# Side-chain replacements in a minibinder against a YdhG-like protein

The target was a bacterial YdhG-like domain-containing protein, possibly represented here by a single domain.

Target sequence: MEEYQNIDEYINQFSGITKERLIAIRALVKEIAPEATEKISYGIPTFYLNGNLVHFAGYKTHIGFYPAQKVWLPF

Its site combined a helical face, including Arg21, Leu28 and Ile32, with a strand running through Phe65, Tyr66 and Pro67, and neighbouring loops.

The starting design was a 71-residue minibinder with this sequence: SEEEEAAEKAAIKAAVEDAKEDGKEVIPGKEEVRTNPKKQRRIVRRIINAVAEQAKKGRLAVVIQFLIPNN

The predicted pose of the binder on its target:
């Protein structure tokens, strides 16, 4: 059972492109929402700003990115 | 992997249950982002900017799954 105290510990379990993408997502959130705090929720990286802001996780086949606020997506 | 799928489902389920418990609207969705890395970064940046703006307004939480393929 893997227990992580913070996003740094979570990301360090990864390598290659997955790790690079996790680092990039973390950096983007910090750039755009510097007031957000980092934590681990539901076993995965989470940013908190007036409630959960986003969650994200690395998997073998993809990166999961989970907005926790209502957003309008143009597609 | 079966173990990863179960872990992902559990995380999403817990986030949805917490949002519902808080009286927030949950809009389920699954979008796959199949494009080059530059466009993927721009899309992710747009989403982060949008959620940050909504968080400042105290808007309802939405759990949408975006899949960013590794290959």
């Amino acid at each position: 059972m893997e227990e992580y105290q913070n996003i740094d510990e979570y990301i360090n379990q990864f390598s290659g492109i997955t790790k690079e993408r996790l680092i990039a997502i973390r950096a983007l959130v910090k750039e755009i929402a510097p007031e957000a705090t980092e934590k681990i929720s539901y076993g995965i990286p989470t940013f908190y700003l007036n409630g959960n802001l986003v969650h994200f996780a690395g998997y073998k086949t993809h990166i999961g990115f989970y907005p926790a606020q209502k957003v309008w997506l143009p597609f | 992997s079966e173990e990863e799928e179960a872990a992902e489902k559990a995380a999403i389920k817990a986030a949805v249950e917490d949002a519902k418990e808080d009286g927030k609207e949950v809009i389920p969705g699954k979008e796959e982002v199949r494009t080059n890395p530059k466009k993927q970064r721009r899309i992710v940046r747009r989403i982060i900017n949008a959620v940050a703006e909504q968080a400042k307004k105290g808007r309802l939480a939405v759990v949408i799954q975006f899949l960013i393929p590794n290959n």

Every replacement was made in the binder, and each variant was compared with the template, the best design up to that point. All structures and binding outcomes were computational predictions rather than measurements, and only experiments could confirm them.

## 1. Leu60Pro and Phe66Ile

Leu60, in a loop, shared a backbone hydrogen bond with target Lys70. Phe66, in the second strand, paired with the backbone of target Phe65 and lay against Phe65, Pro67, Leu73 and Phe75.

The variant ranked better and became the template. Pro60, which lacks a backbone NH, only grazed the target. Ile66 kept the pairing but no longer reached target Leu73 or Phe75, which binder Glu31 and Val33 respectively now met. Isoleucine's preference for strands may have helped, though neither replacement was tested alone.

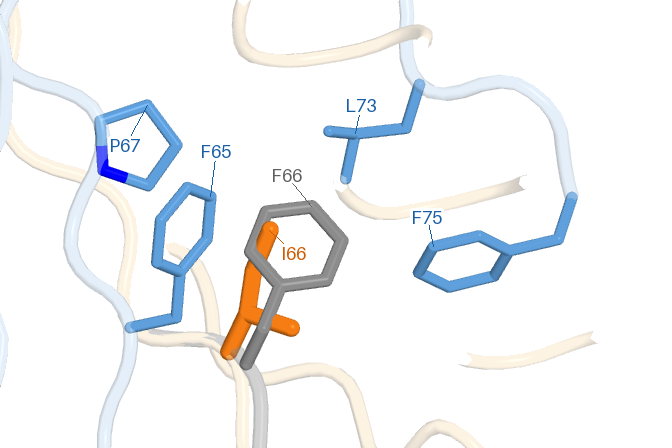
Phe66Ile with target Phe65, Pro67, Leu73 and Phe75, showing the old side chain in gray, the new one in orange and target residues in blue. Here and below, any dashes link polar atoms that lie close in one sampled model; some don't hold up in repeat predictions, and the text doesn't count them.

## 2. Thr35Val, Ile47Ser and Gln65Val

Thr35, in the first strand, had no stable partner. Ile47, in the second helix, nestled against target Phe65, Pro67, Leu73 and Pro74, while Gln65, in the second strand, rested on target Tyr66.

This combination was predicted to bind worse and was dropped. Val35 reached target Phe75 and Val65 stayed on Tyr66, but Ser47 retained only Phe65. Reduced hydrophobic coverage may have been costly in this pose.

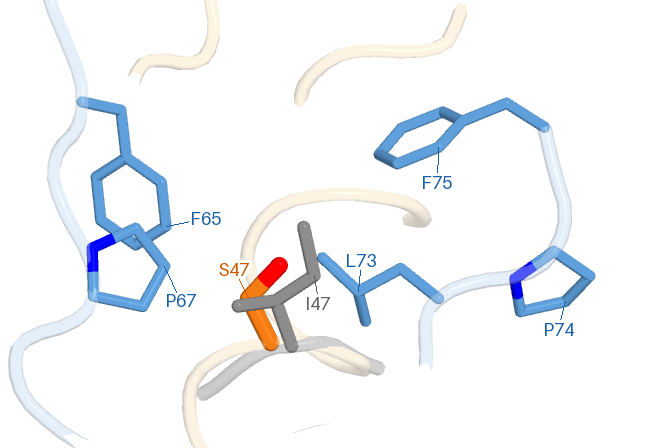
Ile47Ser with target Phe65, Pro67, Leu73, Pro74 and Phe75.

## 3. Val33Ser, Pro60Lys and Gln65Ile

Val33, in the first strand, touched target Phe75. Pro60 skimmed target Gln69 and Lys70, and Gln65 leaned on target Tyr66.

The result was a predicted loss, leaving the template unchanged. Lys60 and Ile65 had the same partners as their predecessors, but Ser33 had none, and binder Glu31 let go of target Leu73 and Phe75. Weaker packing on that nonpolar patch was one possible cause.

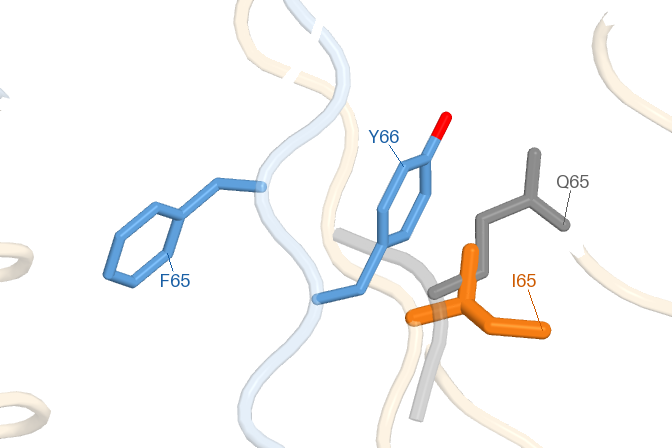
Gln65Ile with target Phe65 and Tyr66.

## 4. Thr35Val, Ile47Ser and Ile66Lys

Thr35 lacked a lasting contact, and Ile47 covered target Phe65, Pro67, Leu73 and Pro74. Ile66 paired with target Phe65 and also touched Pro67.

The variant was predicted to bind better, and all three replacements entered the template. The binder shifted: Lys66 lay against target His62, and binder Gln65 took over the backbone pairing with target Phe65. Ser47 touched only Phe65, while the Val35 backbone hydrogen-bonded to target Arg21.

Variant 2 had shared two of these replacements, so Lys66 may have encouraged the new strand alignment by disfavouring the old nonpolar setting. Its effect was not isolated.

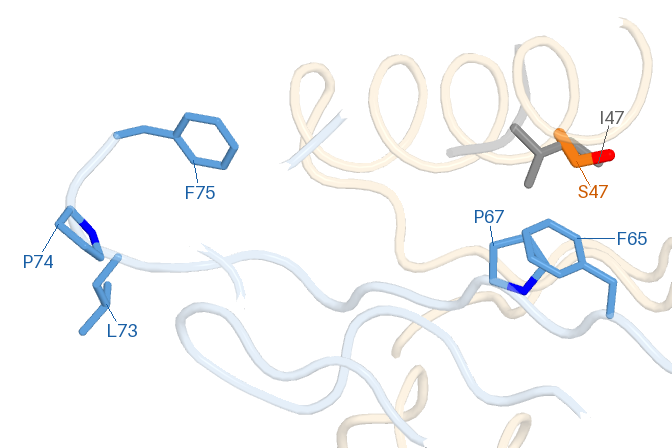
Ile47Ser with target Phe65, Pro67, Leu73, Pro74 and Phe75.

## 5. Val63Ala

Val63, in the second strand, packed against target Pro67 and shared a backbone hydrogen bond with it.

This single replacement ranked far worse and was discarded. The model could not place the binder reliably. Alanine offers less nonpolar surface and favours strands less than valine, so both packing and pairing may have suffered.

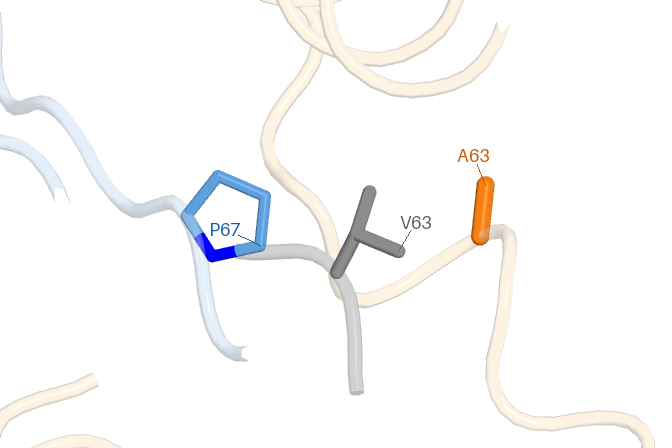
Val63Ala with target Pro67, the variant laid onto the earlier design's pose.

## 6. Gln65Val

Gln65 now rested on target Phe65 and was hydrogen-bonded to it, backbone to backbone.

Valine was predicted to boost binding and joined the template. It preserved both interactions, and binder Leu67 gained packing on target Ile63, although Ser47 loosened from Phe65. A branched, nonpolar residue probably suited a strand position facing an aromatic ring. In variant 2, the same replacement had faced target Tyr66 and come with other changes.

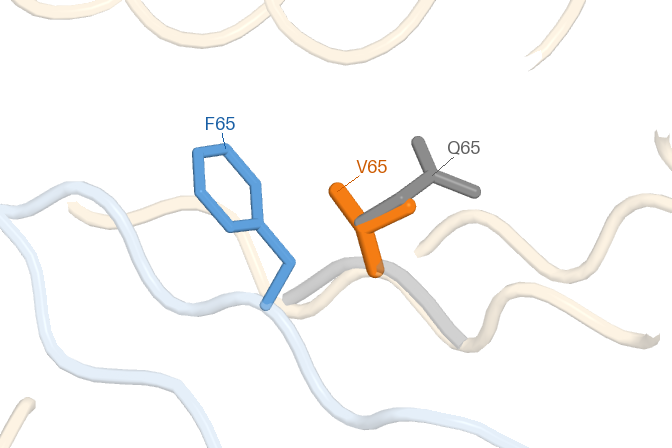
Gln65Val with target Phe65.

## 7. Val65His and Leu67Gln

Val65 and Leu67 provided backbone pairing and side-chain packing with target Phe65 and Ile63, respectively.

A large predicted loss ruled the pair out. No dependable pose emerged. Burying polar groups against these hydrophobic partners was plausibly unfavourable, but the two effects could not be separated.

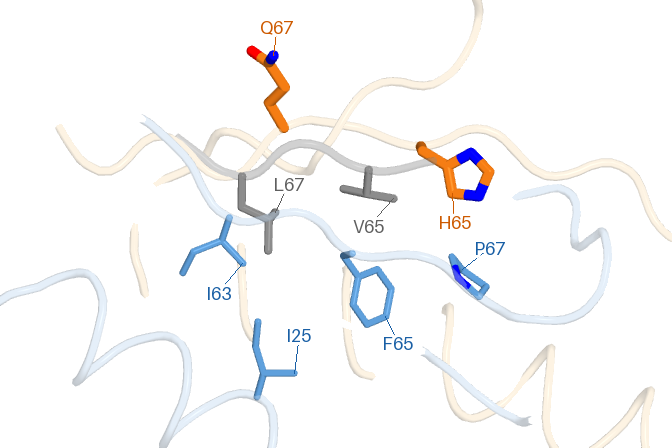
Val65His and Leu67Gln with target Ile25, Ile63, Phe65 and Pro67.

## 8. Asp18Asn, Ser47Ala and Lys56Asn

Asp18, in the first helix, hydrogen-bonded to target Tyr42, Asn52 and His55. In the second helix, Ser47 brushed target Phe65 and Pro67, and Lys56 lay on target Trp72.

The variant ranked worse and was set aside. Ala47 packed more closely on Phe65 and Pro67, but Asn18 lost the hydrogen bonds and Asn56 left Trp72. Removing the carboxylate, shortening the lysine, or both may have outweighed the added packing.

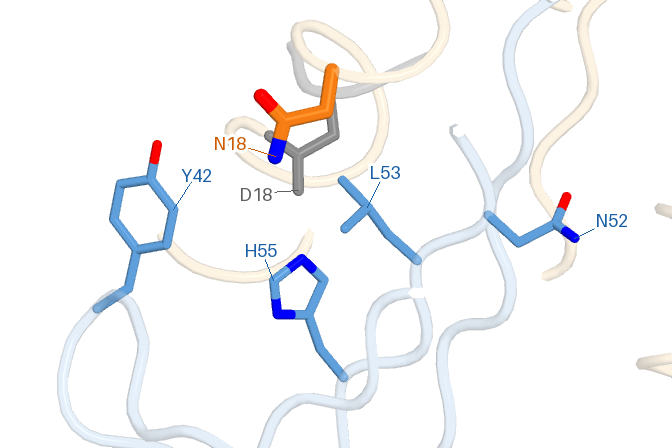
Asp18Asn with target Tyr42, Asn52, Leu53 and His55.

## 9. Ala7Glu, Asp18Glu and Lys20Gln

Ala7, in the first helix, lightly touched target Tyr59, as loop residue Lys20 did target Lys70. Asp18 bonded to target Tyr42, Asn52 and His55.

Together these replacements were predicted to diminish binding greatly, and the template stood. Glu18 kept the bonds to Tyr42 and Asn52 but missed His55, while Glu7 and Gln20 found no regular partners. The longer acid may have fitted less well, though this alone hardly explained so large a loss.

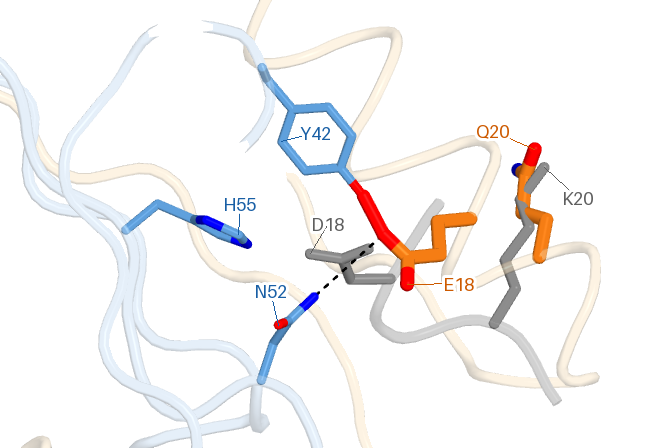
Asp18Glu and Lys20Gln with target Tyr42, Asn52 and His55.

## 10. Asp22Ala and Ala52Met

Asp22, in a loop, made no persistent target contact. Ala52, in the second helix, just reached target Gln69 and Trp72.

The variant was predicted to bind far worse and was not kept. Ala22 remained unengaged, and in an altered pose Met52 only skimmed target Ile32, Ala33, Leu49 and Leu53. Binder Ile48 lost target Phe65, suggesting that methionine's bulk may have displaced the helix, although a role for Ala22 remained possible.

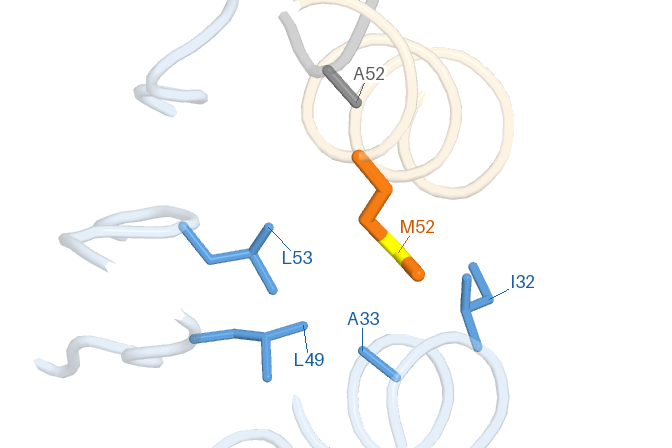
Ala52Met with target Ile32, Ala33, Leu49 and Leu53, the old binder laid onto the new pose.

## 11. Glu4Ser and Glu8Val

Both glutamates sat in the first helix and touched target Tyr59. Glu4 also hydrogen-bonded to the backbone of target Lys60, and Glu8 to target His62 and Tyr66.

The pair ranked far worse and was rejected. Ser4 disengaged and Val8 only glanced off Tyr66. The binder moved, and its Asp18 lost bonds to target Tyr42 and Asn52. Serine probably lacked the reach to anchor this helix, and valine lacked the polar group.

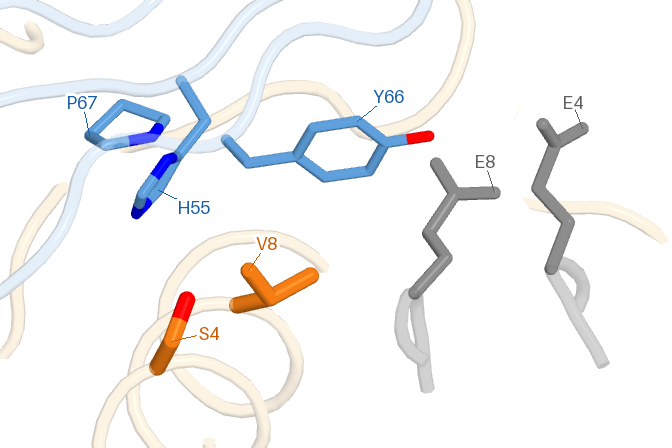
Glu8Val and Glu4Ser with target His55, Tyr66 and Pro67, the old binder laid onto the new pose.

## 12. Ala7Glu

Ala7 made only a faint contact with target Tyr59.

Glutamate brought a large predicted loss and was not adopted. Glu7 touched Tyr59 just as faintly, yet the pose changed and binder Asp18 lost its bond to target His55. The local contacts did not explain this, but the result suggested that Ala7Glu could have accounted for much of the loss in variant 9.

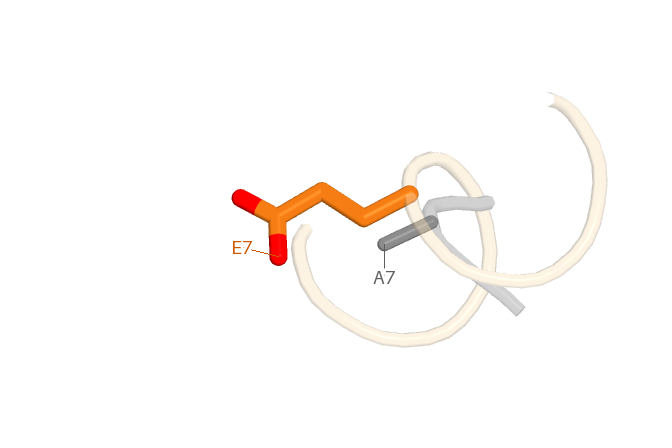
Ala7Glu, with no target residue close enough to be drawn.

## 13. Asp18Glu, Lys20Gln and Val65Gln

Asp18 bonded to target Tyr42, Asn52 and His55, and Lys20 grazed target Lys70. Val65 paired with and packed on target Phe65.

Predicted binding fell steeply, so the template was retained. In a shifted pose, Glu18 bonded only to Tyr42 and Gln20 made no stable contact. Gln65 kept valine's contacts but undid the favourable replacement of variant 6, which probably compounded the thinner polar network.

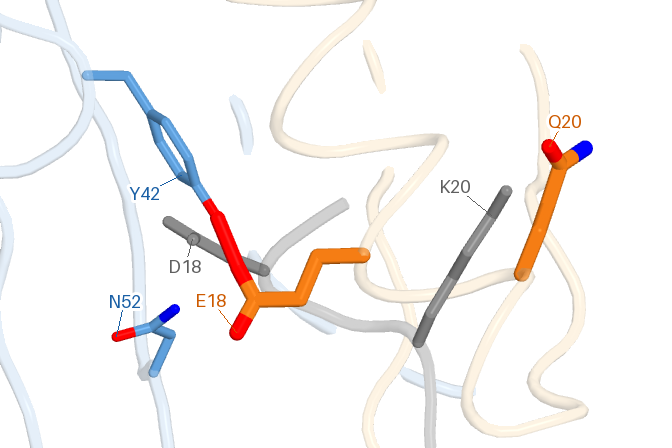
Asp18Glu and Lys20Gln with target Tyr42 and Asn52, the old binder laid onto the new pose.

## 14. Arg45Asp, Lys56Met and Val62Tyr

Arg45, in the second helix, lay across target Leu28 and Ile32 and formed a salt bridge with target Glu31. Lys56 touched target Trp72, and Val62, in the second strand, touched target Ala68.

This variant ranked far worse and was abandoned. Its position on the target was uncertain. Asp45 could have repelled Glu31, and Tyr62 could have crowded the paired strands, but no single cause was established.

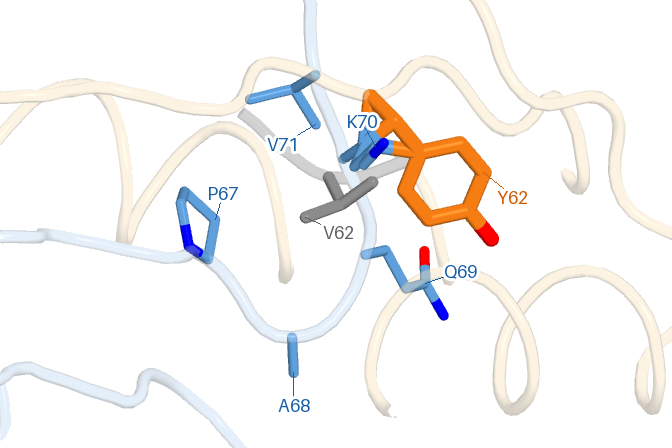
Val62Tyr with target Pro67, Ala68, Gln69, Lys70 and Val71.

## 15. Glu8Val, Pro37Asp and Val63Asn

Glu8 hydrogen-bonded to target His62 and Tyr66. Pro37, in the second helix, rested on target Arg21, and Val63 paired with and packed on target Pro67.

The set was predicted to diminish binding sharply and went no further. It yielded no trustworthy pose. Variant 5 had already shown the sensitivity of position 63, and polar asparagine may likewise have failed to stand in for valine. The other replacements could also have contributed.

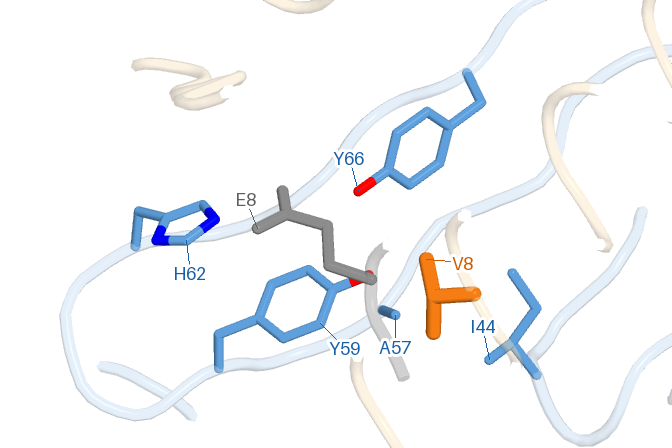
Glu8Val with target Ile44, Ala57, Tyr59, His62 and Tyr66.

## 16. Ala14Ser

Ala14, in the first helix, sat against target Tyr42.

The serine variant was predicted to bind far worse, and alanine stayed. Ser14 still touched Tyr42, but the binder repositioned and its Asp18 parted from target Asn52. A hydroxyl may have suited this ring contact, or the helix itself, less well than a plain methyl group.

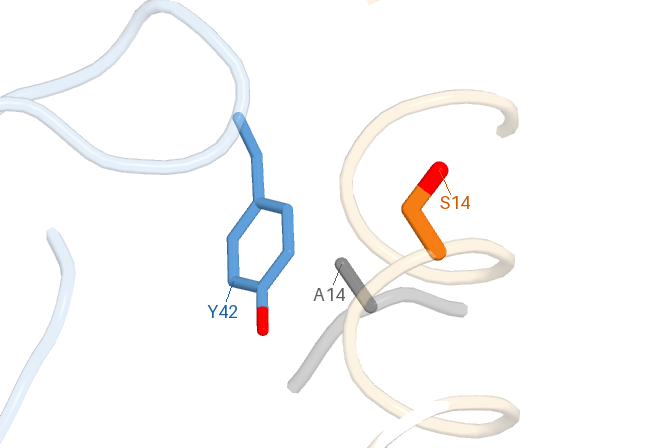
Ala14Ser with target Tyr42.

## 17. Asp18Glu and Lys24Ala

Asp18 held its hydrogen bonds to target Tyr42, Asn52 and His55. Lys24, in a loop, had no regular target partner.

The outcome was a predicted loss, and neither replacement was kept. Glu18 retained the Tyr42 and Asn52 bonds and added a salt bridge to target Lys70, but again missed His55. Ala24 stayed clear of the target. Aspartate's shorter reach seemed to fit better, although position 18 was never changed alone.

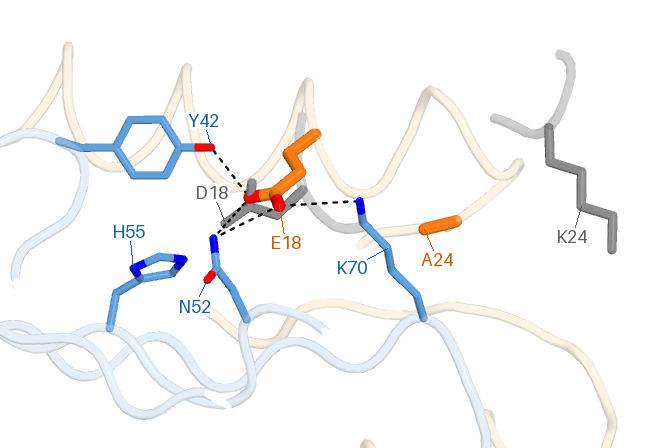
Asp18Glu and Lys24Ala with target Tyr42, Asn52, His55 and Lys70.

## What the predictions favoured

Variant 6 was the best design overall, ranking far better than the start with a confidently modelled interface. It carried Thr35Val, Ile47Ser, Leu60Pro, Gln65Val and Phe66Lys, the last by way of isoleucine.

Final sequence: SEEEEAAEKAAIKAAVEDAKEDGKEVIPGKEEVRVNPKKQRRIVRRSINAVAEQAKKGRPAVVIVKLIPNN

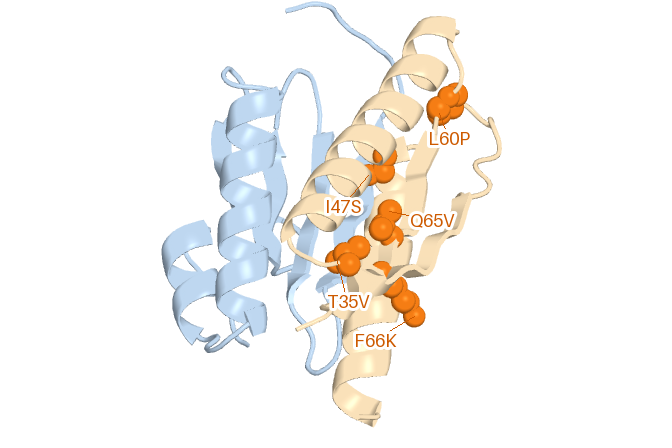
The final complex, with the target in pale blue, the binder in pale orange and side chains that differ from the start as orange spheres.

The predictions favoured a binder strand paired along the target's, with nonpolar Val63, Val65 and Leu67 facing target Pro67, Phe65 and Ile63, and Lys66 beside target His62. Single replacements gave the firmest support to the two valines. The second helix covered target Leu28, Ile32 and Phe65 with hydrophobic Val44 and Ile48, while Arg41 and Arg45 complemented target Glu31.

On the first helix, the preferred pattern was Glu4 near target Lys60, Glu8 bonded to target His62 and Tyr66, and the short acid Asp18 among target Tyr42, Asn52 and His55, with alanine at positions 7 and 14.

The predictions argued against shrinking Val63, placing glutamate at position 7 or placing serine at position 14. Less directly, through combined replacements, they discouraged polar residues on the strand's packing face, bulk at positions 52 and 62, an acid at position 45, and altering the first helix's anchoring carboxylates.